A nanobody against the bacterial molecular chaperone Tir

The starting design was a 121-residue nanobody that lay across the strands of the bacterial molecular chaperone Tir, with one loop reaching a helix. All structures and binding changes described here were computed, not measured at the bench.

Target: MSEYFNRVKDYLMDLEYRIVTEDAAEELVVIEKEEDGISNVVIDCEDSIVIIEGLLFEMNAGSADIFKSLLMKNREVVHGAFALDETGKRVIFRDTLQLENLDLNELEASLNSLKLVLSEYSAELIEFSKA

Starting binder: DVQLVESGGGLVQPGGSLRLSCAASGFTFSSYIMGWFRQAPGKEREFIGAITANLGAAYYEVSEKGRFTISRDNSKNTLYLQMNSLRPEDTAVYYCAATLIWRDSGRYAYWGQGTLVTVSS

The two are predicted to dock like this:
């Protein structure tokens, strides 16, 4: 288990996130903080980066209007972005940070960006999920 | 102890409607992605759909023309499946399931015992 993974876990607990699942072999945790609306967020340490991914919704085909709207919203997202996963069906929040010299403030900023995305866009994202 | 208990199954005529419930206990319900599955006699279990924890957004794989609707009530720790315009091929045992991990092809950690739905004249 790398020193980076342990540091990331320590930072998450300092930020008062709950680690609800850990896969030490994959250097991965799932976190939540119910008061911020955060759940099912995967924190995944791979090589030299930490990957932050939160599932927002899934859709069958989507539409050009939905994808255009998500791309336009990405200009307003401070850290991270809306993305599609490899299936092309899951809309996720995704951010990546370098593990070398990662500090508490950088990790906090990424997770606060997800909190803001959820609080600001939830109603519109729910409507997109219906398509 | 984690428990998922389905209810609301029974005999219904073709074209009818049925609402299934899944009562959850022993875990923080609002943190879990909740899913519905079914298994017809002699067939493999199939995914119907699920509802996310963050947004409560439902998605479906086997619903035909919007016949099925998934919802959740976090204040009651209950997952619902509304089934309309039922057909004989909907006859199956219906299961609810729960997971925290969405990246691993929808592997679900907790399962209910199932409730039987029979659609027949």
């Amino acid at each position: 288990m790398s020193e980076y993974f342990n540091r990331v876990k320590d930072y998450l607990m300092d930020l008062e996130y709950r680690i609800v699942t850990e896969d030490a072999a994959e250097e991965l945790v799932v976190i939540e903080k119910e008061e911020d609306g955060i759940s099912n967020v995967v924190i995944d340490c791979e090589d030299s980066i930490v990957i932050i991914e939160g599932l927002l919704f899934e859709m069958n085909a989507g539409s050009a209007d939905i994808f255009k709207s998500l791309l336009m919203k990405n200009r307003e997202v401070v850290h991270g972005a809306f993305a599609l996963d490899e299936t092309g069906k899951r809309v996720i929040f995704r951010d990546t940070l370098q593990l070398e010299n990662l500090d508490l403030n950088e990790l906090e900023a990424s997770l606060n960006s997800l909190k803001l995305v959820l609080s600001e866009y939830s109603a519109e994202l729910i409507e997109f999920s219906k398509a | 102890d984690v428990q998922l208990v389905e209810s609301g199954g029974g005999l219904v005529q073709p074209g009818g409607s049925l609402r299934l419930s899944c009562a959850a206990s022993g875990f923080t319900f609002s943190s879990y992605i909740m899913g519905w599955f079914r298994q017809a006699p002699g067939k493999e279990r199939e995914f119907i759909g699920a509802i996310t924890a963050n947004l409560g957004a439902a998605y479906y794989e086997v619903s035909e023309k919007g016949r099925f609707t998934i919802s959740r009530d976090n204040s009651k720790n209950t997952l619902y499946l509304q089934m309309n315009s039922l057909r004989p091929e909907d006859t199956a045992v219906y299961y609810c399931a729960a997971t925290l991990i969405w990246r691993d092809s929808g592997r679900y950690a907790y399962w209910g015992q199932g409730t039987l739905v029979t659609v027949s004249s």

Numbering runs sequentially along each chain, not by an antibody scheme. In CDR1, binder S30 and S31 hydrogen-bonded to target E34 and E32. In CDR2, binder L55 rested on a largely hydrophobic patch formed by target L56, L118, S122 and L125. In CDR3, binder W102 spread over target N40, V42, E53, G54, L55, R90 and I92, while binder R103 formed salt bridges with target D44 and E53. Each variant was built on the best design so far, the incumbent, and its mutations were kept only if it did better.

The first variant carried S to I at position 31 and A to H at 58. On this prediction, the pair would make binding weaker. Isoleucine met target V20 and E34 but had no hydroxyl to bond with target E32, and binder L100 lost its backbone hydrogen bond to target N40. Alanine had grazed target S129, whereas histidine found no lasting partner. The new packing may not have repaid the lost bonds.

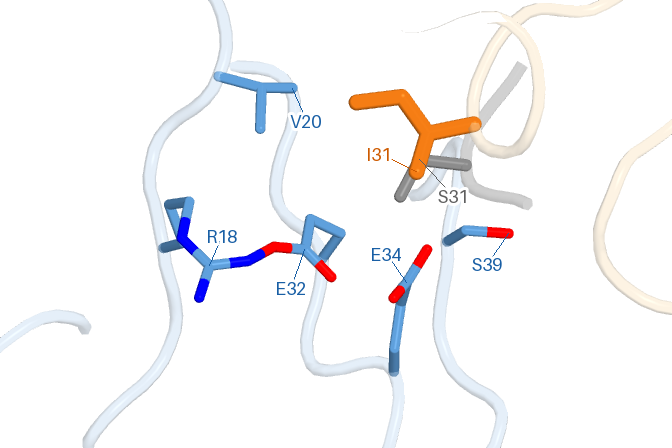
S to I at position 31, with the old side chain gray, the new one orange, and target residues including V20, E32 and E34 blue. Each close-up shows one of several predicted models, with close polar atoms joined by dashes; the text goes by what most predictions agree on, which may be fewer bonds.

With L to W at position 55 and Y to R at 59, the binder's hold was predicted to loosen sharply. The leucine had occupied the hydrophobic patch, and the tyrosine had leaned on target E58. The variant could not be placed reliably, so crowding by the bulky tryptophan remained a conjecture.

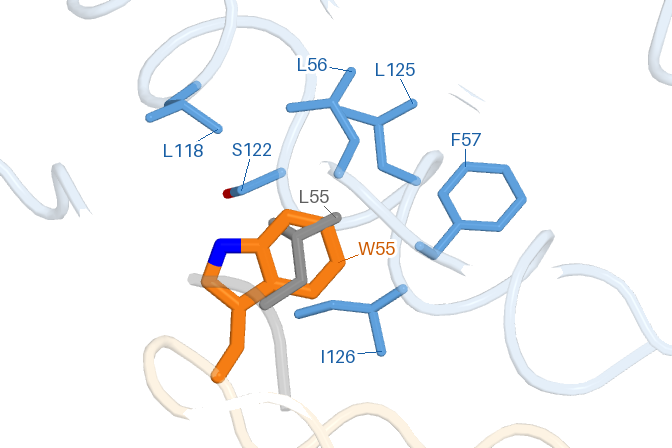
L to W at position 55, with target L56, L118, S122 and L125.

Next came L to Y at position 55 and L to R at 100. The computed verdict was a severely impaired binder. Both leucines had touched nonpolar surface, the latter at target V20, which more polar replacements might have suited poorly. No dependable pose emerged to show this.

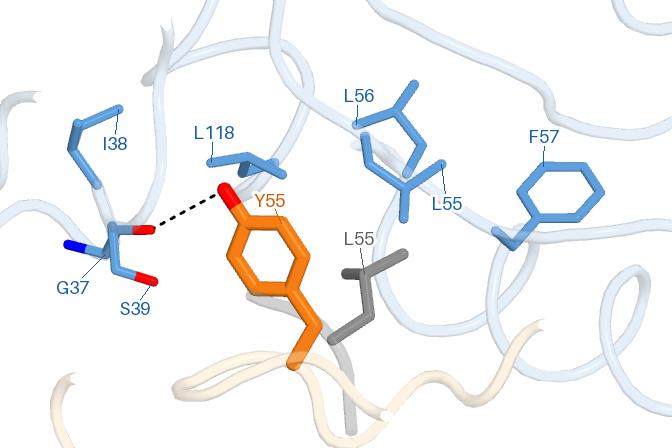
L to Y at position 55, with target L55, L56, F57 and L118.

S to R at position 31 with L to R at 100 would, by prediction, weaken binding. Long, charged side chains replaced the serine bonded to target E32 and the leucine against target V20. Nearby acidic residues apparently did not compensate, though the new contacts were uncertain.

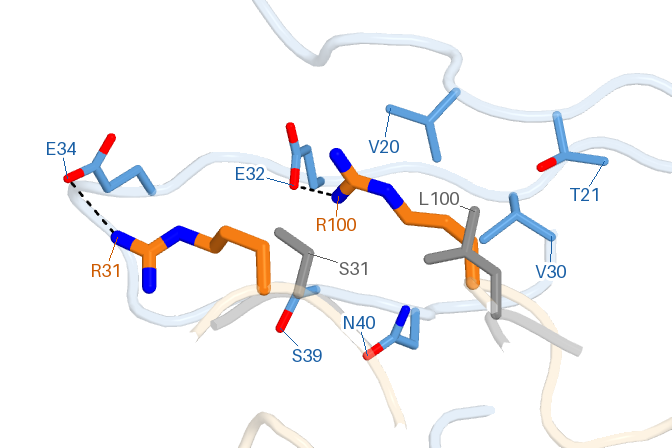
S to R at position 31 and L to R at 100, with target V20, E32 and E34.

Given T to I at position 99 and S to P at 105, the modelled hold stayed about the same. Threonine had only brushed target N40, and isoleucine made a backbone hydrogen bond to it, but binder S31 lost its own bond there. Position 105 had no stable contact either way. Gains and losses seemed to cancel, and the starting design remained the incumbent.

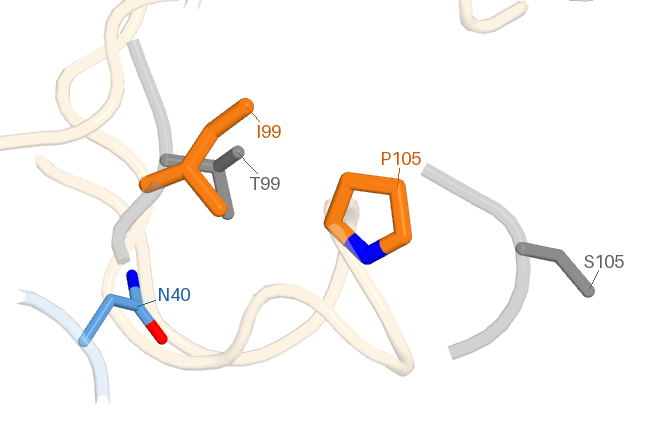
T to I at position 99 and S to P at 105, with target N40.

T to I at position 99 was then paired with I to N at 101. The predicted verdict was an improved binder, which became the incumbent. Binder I99 again bonded to target N40, and N101 settled against target V30, where isoleucine had only skimmed target T21 and V30. Binder W102 gained a backbone bond to target N40 as binder S31 and L100 lost theirs. Since the previous variant shared I99 without benefit, the smaller, polar asparagine plausibly mattered, but it was never tested alone.

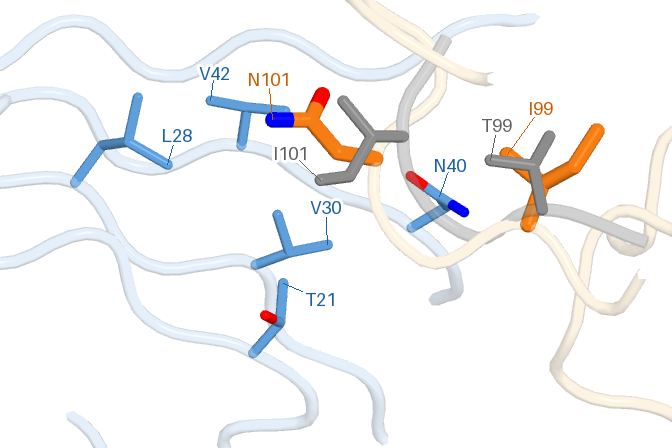
T to I at position 99 and I to N at 101, with target T21, V30 and N40.

N to Y at position 101 with W to Y at 102 would, as modelled, make binding weaker. Both tyrosines lay against target V42, giving up asparagine's contact with target V30 and tryptophan's broad footprint, including its bonds to target N40. A single ring probably could not cover the surface that the indole had.

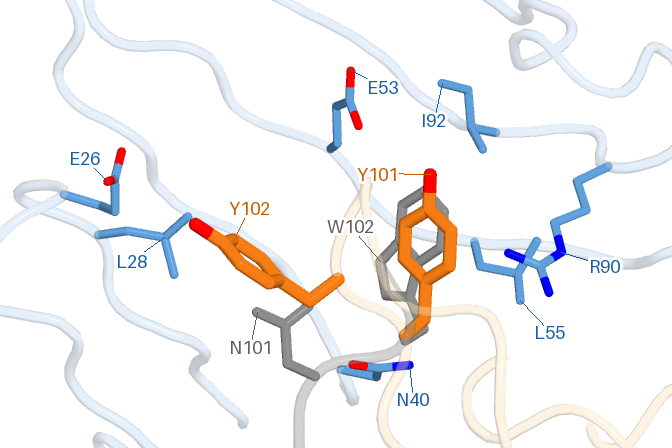
N to Y at position 101 and W to Y at 102, with target N40, E53, L55 and I92.

With S to K at position 31 and N to S at 54, the grip was expected to slacken greatly. Lysine turned the hydrogen bond with target E32 into a salt bridge but approached the positive target R18. At 54, serine bonded to the backbone of target G37, replacing asparagine's contacts with target S39 and L118. Charge repulsion and lost packing may both have contributed.

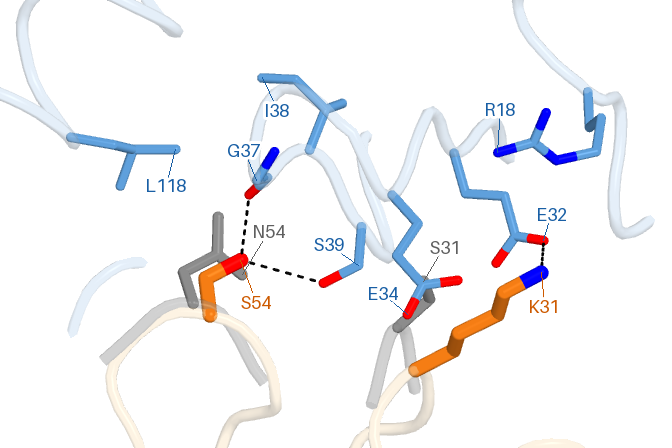
S to K at position 31 and N to S at 54, with target R18, E32, G37 and S39.

For L to V at position 100 with W to V at 102, the computed verdict was a much poorer binder. Leucine had touched target T21, and tryptophan had spanned the strands. Valine was presumably too short to stand in, although no trustworthy pose was found.

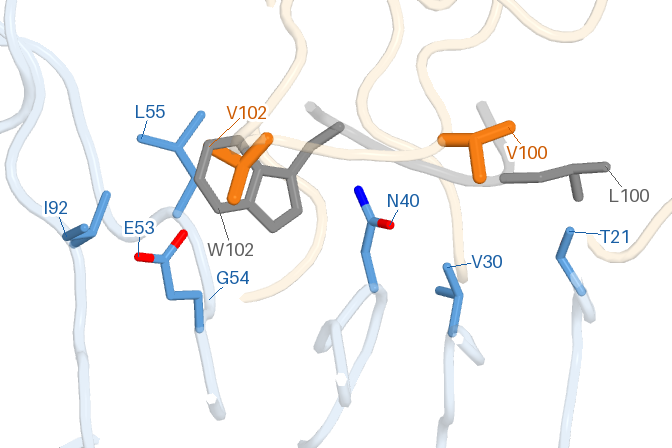
L to V at position 100 and W to V at 102, with target T21, N40 and L55.

I to L at position 99 and R to Q at 103 would, on this prediction, make binding far weaker. Neutral glutamine could not reproduce arginine's salt bridges to target D44 and E53, a likely cost. The placement was too uncertain to tell whether leucine kept the backbone bond to target N40.

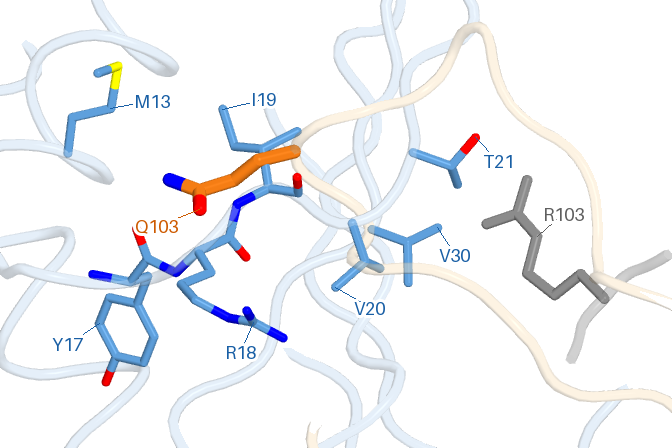
R to Q at position 103, with the variant laid onto the earlier pose and target Y17, R18, V20 and T21 drawn.

Once I to V at position 33 and R to S at 103 were present, the modelled hold loosened greatly. Valine barely reached target N40, where isoleucine had rested, and serine merely grazed target V42. The salt bridges vanished and the binder shifted, again suggesting that the target's acidic pair needed a positive partner.

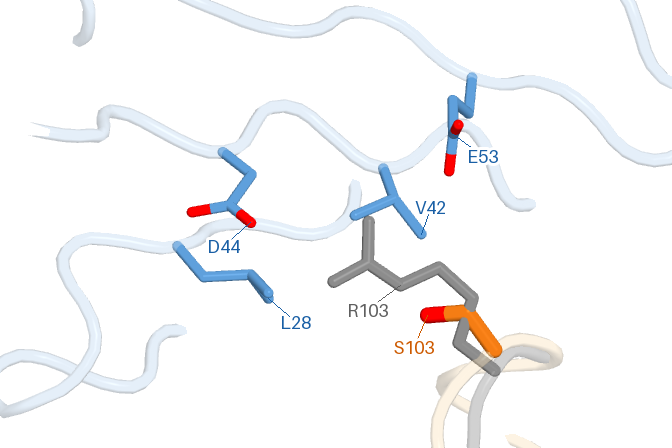
R to S at position 103, with target V42, D44 and E53.

Another variant combined Y to F at position 32 with W to P at 102. The predicted verdict was a badly impaired binder, with no reliable pose. Tyrosine had touched target V20, and phenylalanine kept its ring. Proline, lacking both the indole and a backbone NH, seemed the likelier cause.

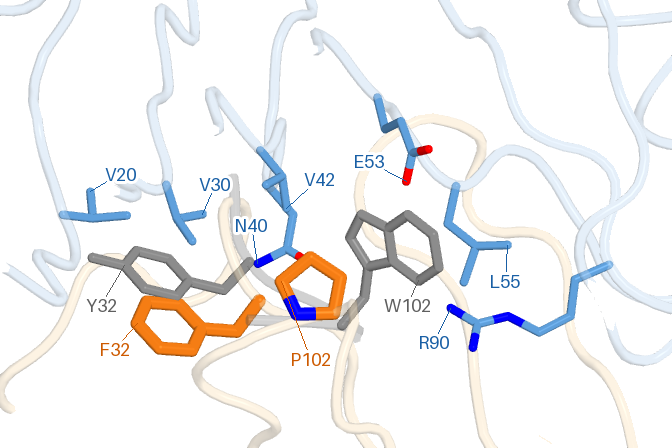
Y to F at position 32 and W to P at 102, with target V20, N40 and L55.

L to Y at position 55 with I to V at 99 would, as computed, weaken binding greatly. Tyrosine retained leucine's contacts with target L56, S122, L125 and I126. Valine lost the backbone bond to target N40, and binder T52 left target L55, while binder L100 gained a backbone bond to target T21. These modest changes did not readily explain so large a drop.

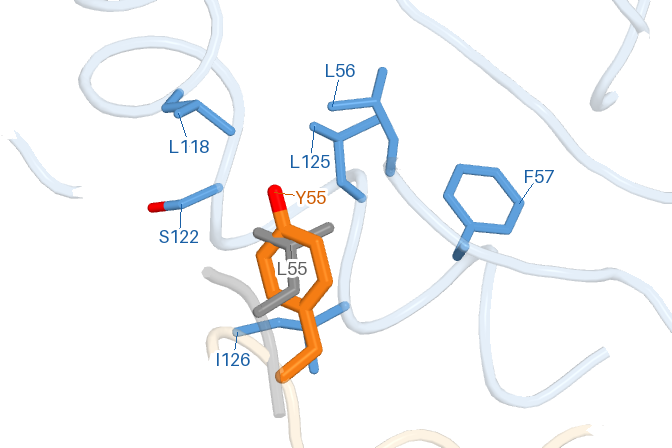
L to Y at position 55, with target L56, S122, L125 and I126.

With N to Y at position 101 and W to S at 102, the hold was predicted to become much looser. Tyrosine left target V30 for part of tryptophan's old site, bonding to target N40 and E53 and touching target V42 and L55. Serine scarcely reached target V42, and binder I33 and I99 lost their contacts with target N40. A neighbouring ring was apparently no substitute for tryptophan.

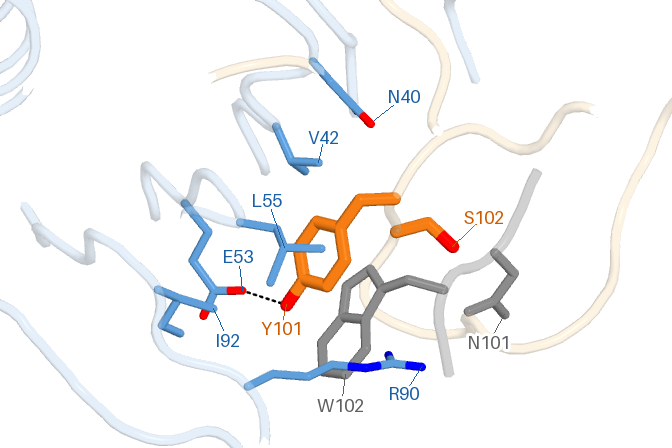
N to Y at position 101 and W to S at 102, with the old binder laid onto the new pose beside target N40, V42, E53 and L55.

For I to F at position 33 with G to S at 106, the computed verdict was a greatly improved binder, and both mutations were kept. Isoleucine had touched only target N40, whereas phenylalanine also covered target S39 and L55. Binder Y60 gained a backbone bond to target R90, although CDR1 lost its hydrogen bonds to target E32 and E34. Position 106 had no lasting contact before or after, so broader packing by the ring was the likelier explanation, though it was not isolated.

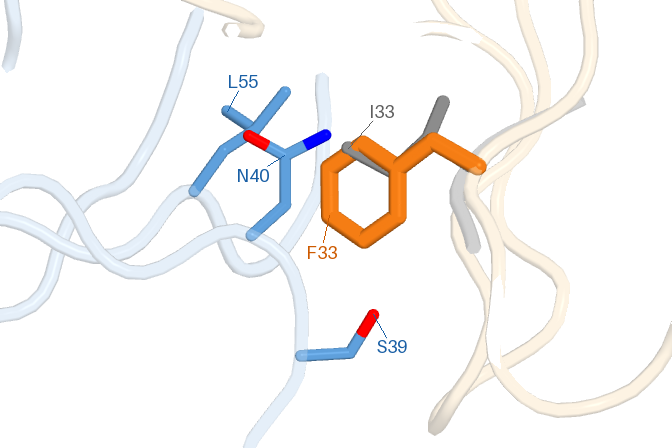
I to F at position 33, with target S39, N40 and L55.

S to P at position 105 and Y to P at 108 would, on this prediction, make binding stronger, and this variant became the incumbent. Neither position steadily touched the target before or after, so contacts offered no explanation. Proline restricts the backbone and may have steadied CDR3.

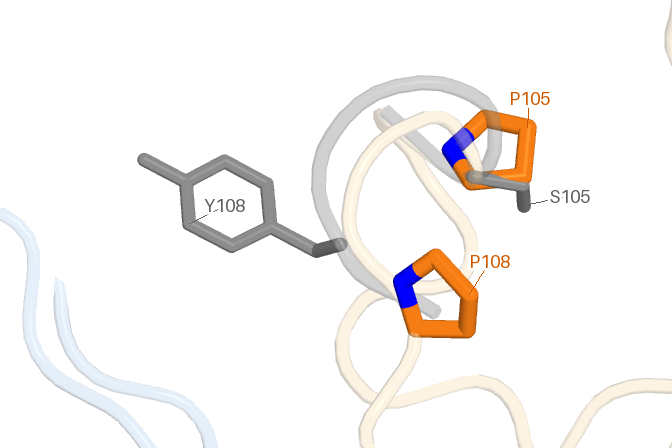
S to P at position 105 and Y to P at 108, with the old binder laid onto the new pose and no target residue near enough to draw.

That variant was the best overall, carrying F33, I99, N101, P105, S106 and P108. Its interface was modelled with confidence, and it was predicted to bind far better than the start.

Final binder: DVQLVESGGGLVQPGGSLRLSCAASGFTFSSYFMGWFRQAPGKEREFIGAITANLGAAYYEVSEKGRFTISRDNSKNTLYLQMNSLRPEDTAVYYCAAILNWRDPSRPAYWGQGTLVTVSS

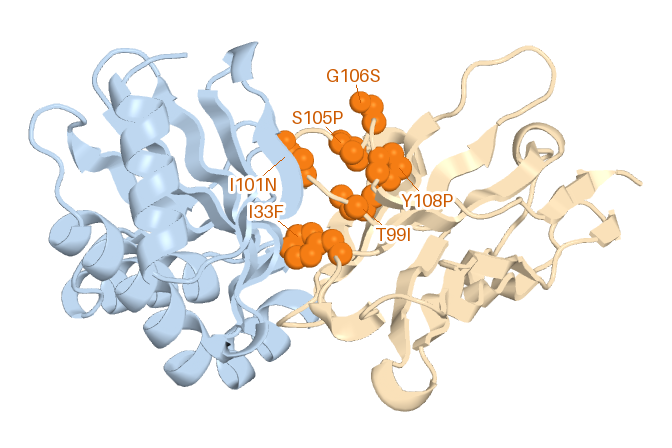
The final complex, with the target pale blue, the binder pale orange and the side chains that differ from the start as orange spheres.

The predictions favored a binder with tryptophan at 102 across the target's strands, arginine at 103 against target D44 and E53, and leucine at 55 on the hydrophobic patch. They also favored phenylalanine at 33 over target S39, N40 and L55, isoleucine at 99 with its backbone bonded to target N40, asparagine at 101 beside target V30, and prolines at 105 and 108 away from the contact surface. They disfavored variants that shrank binder position 102, removed the charge at 103, put aromatic rings at 55 or 101, or placed long, positive side chains at 31 or 100. Because every mutation came with a partner, each single-position preference remained an inference.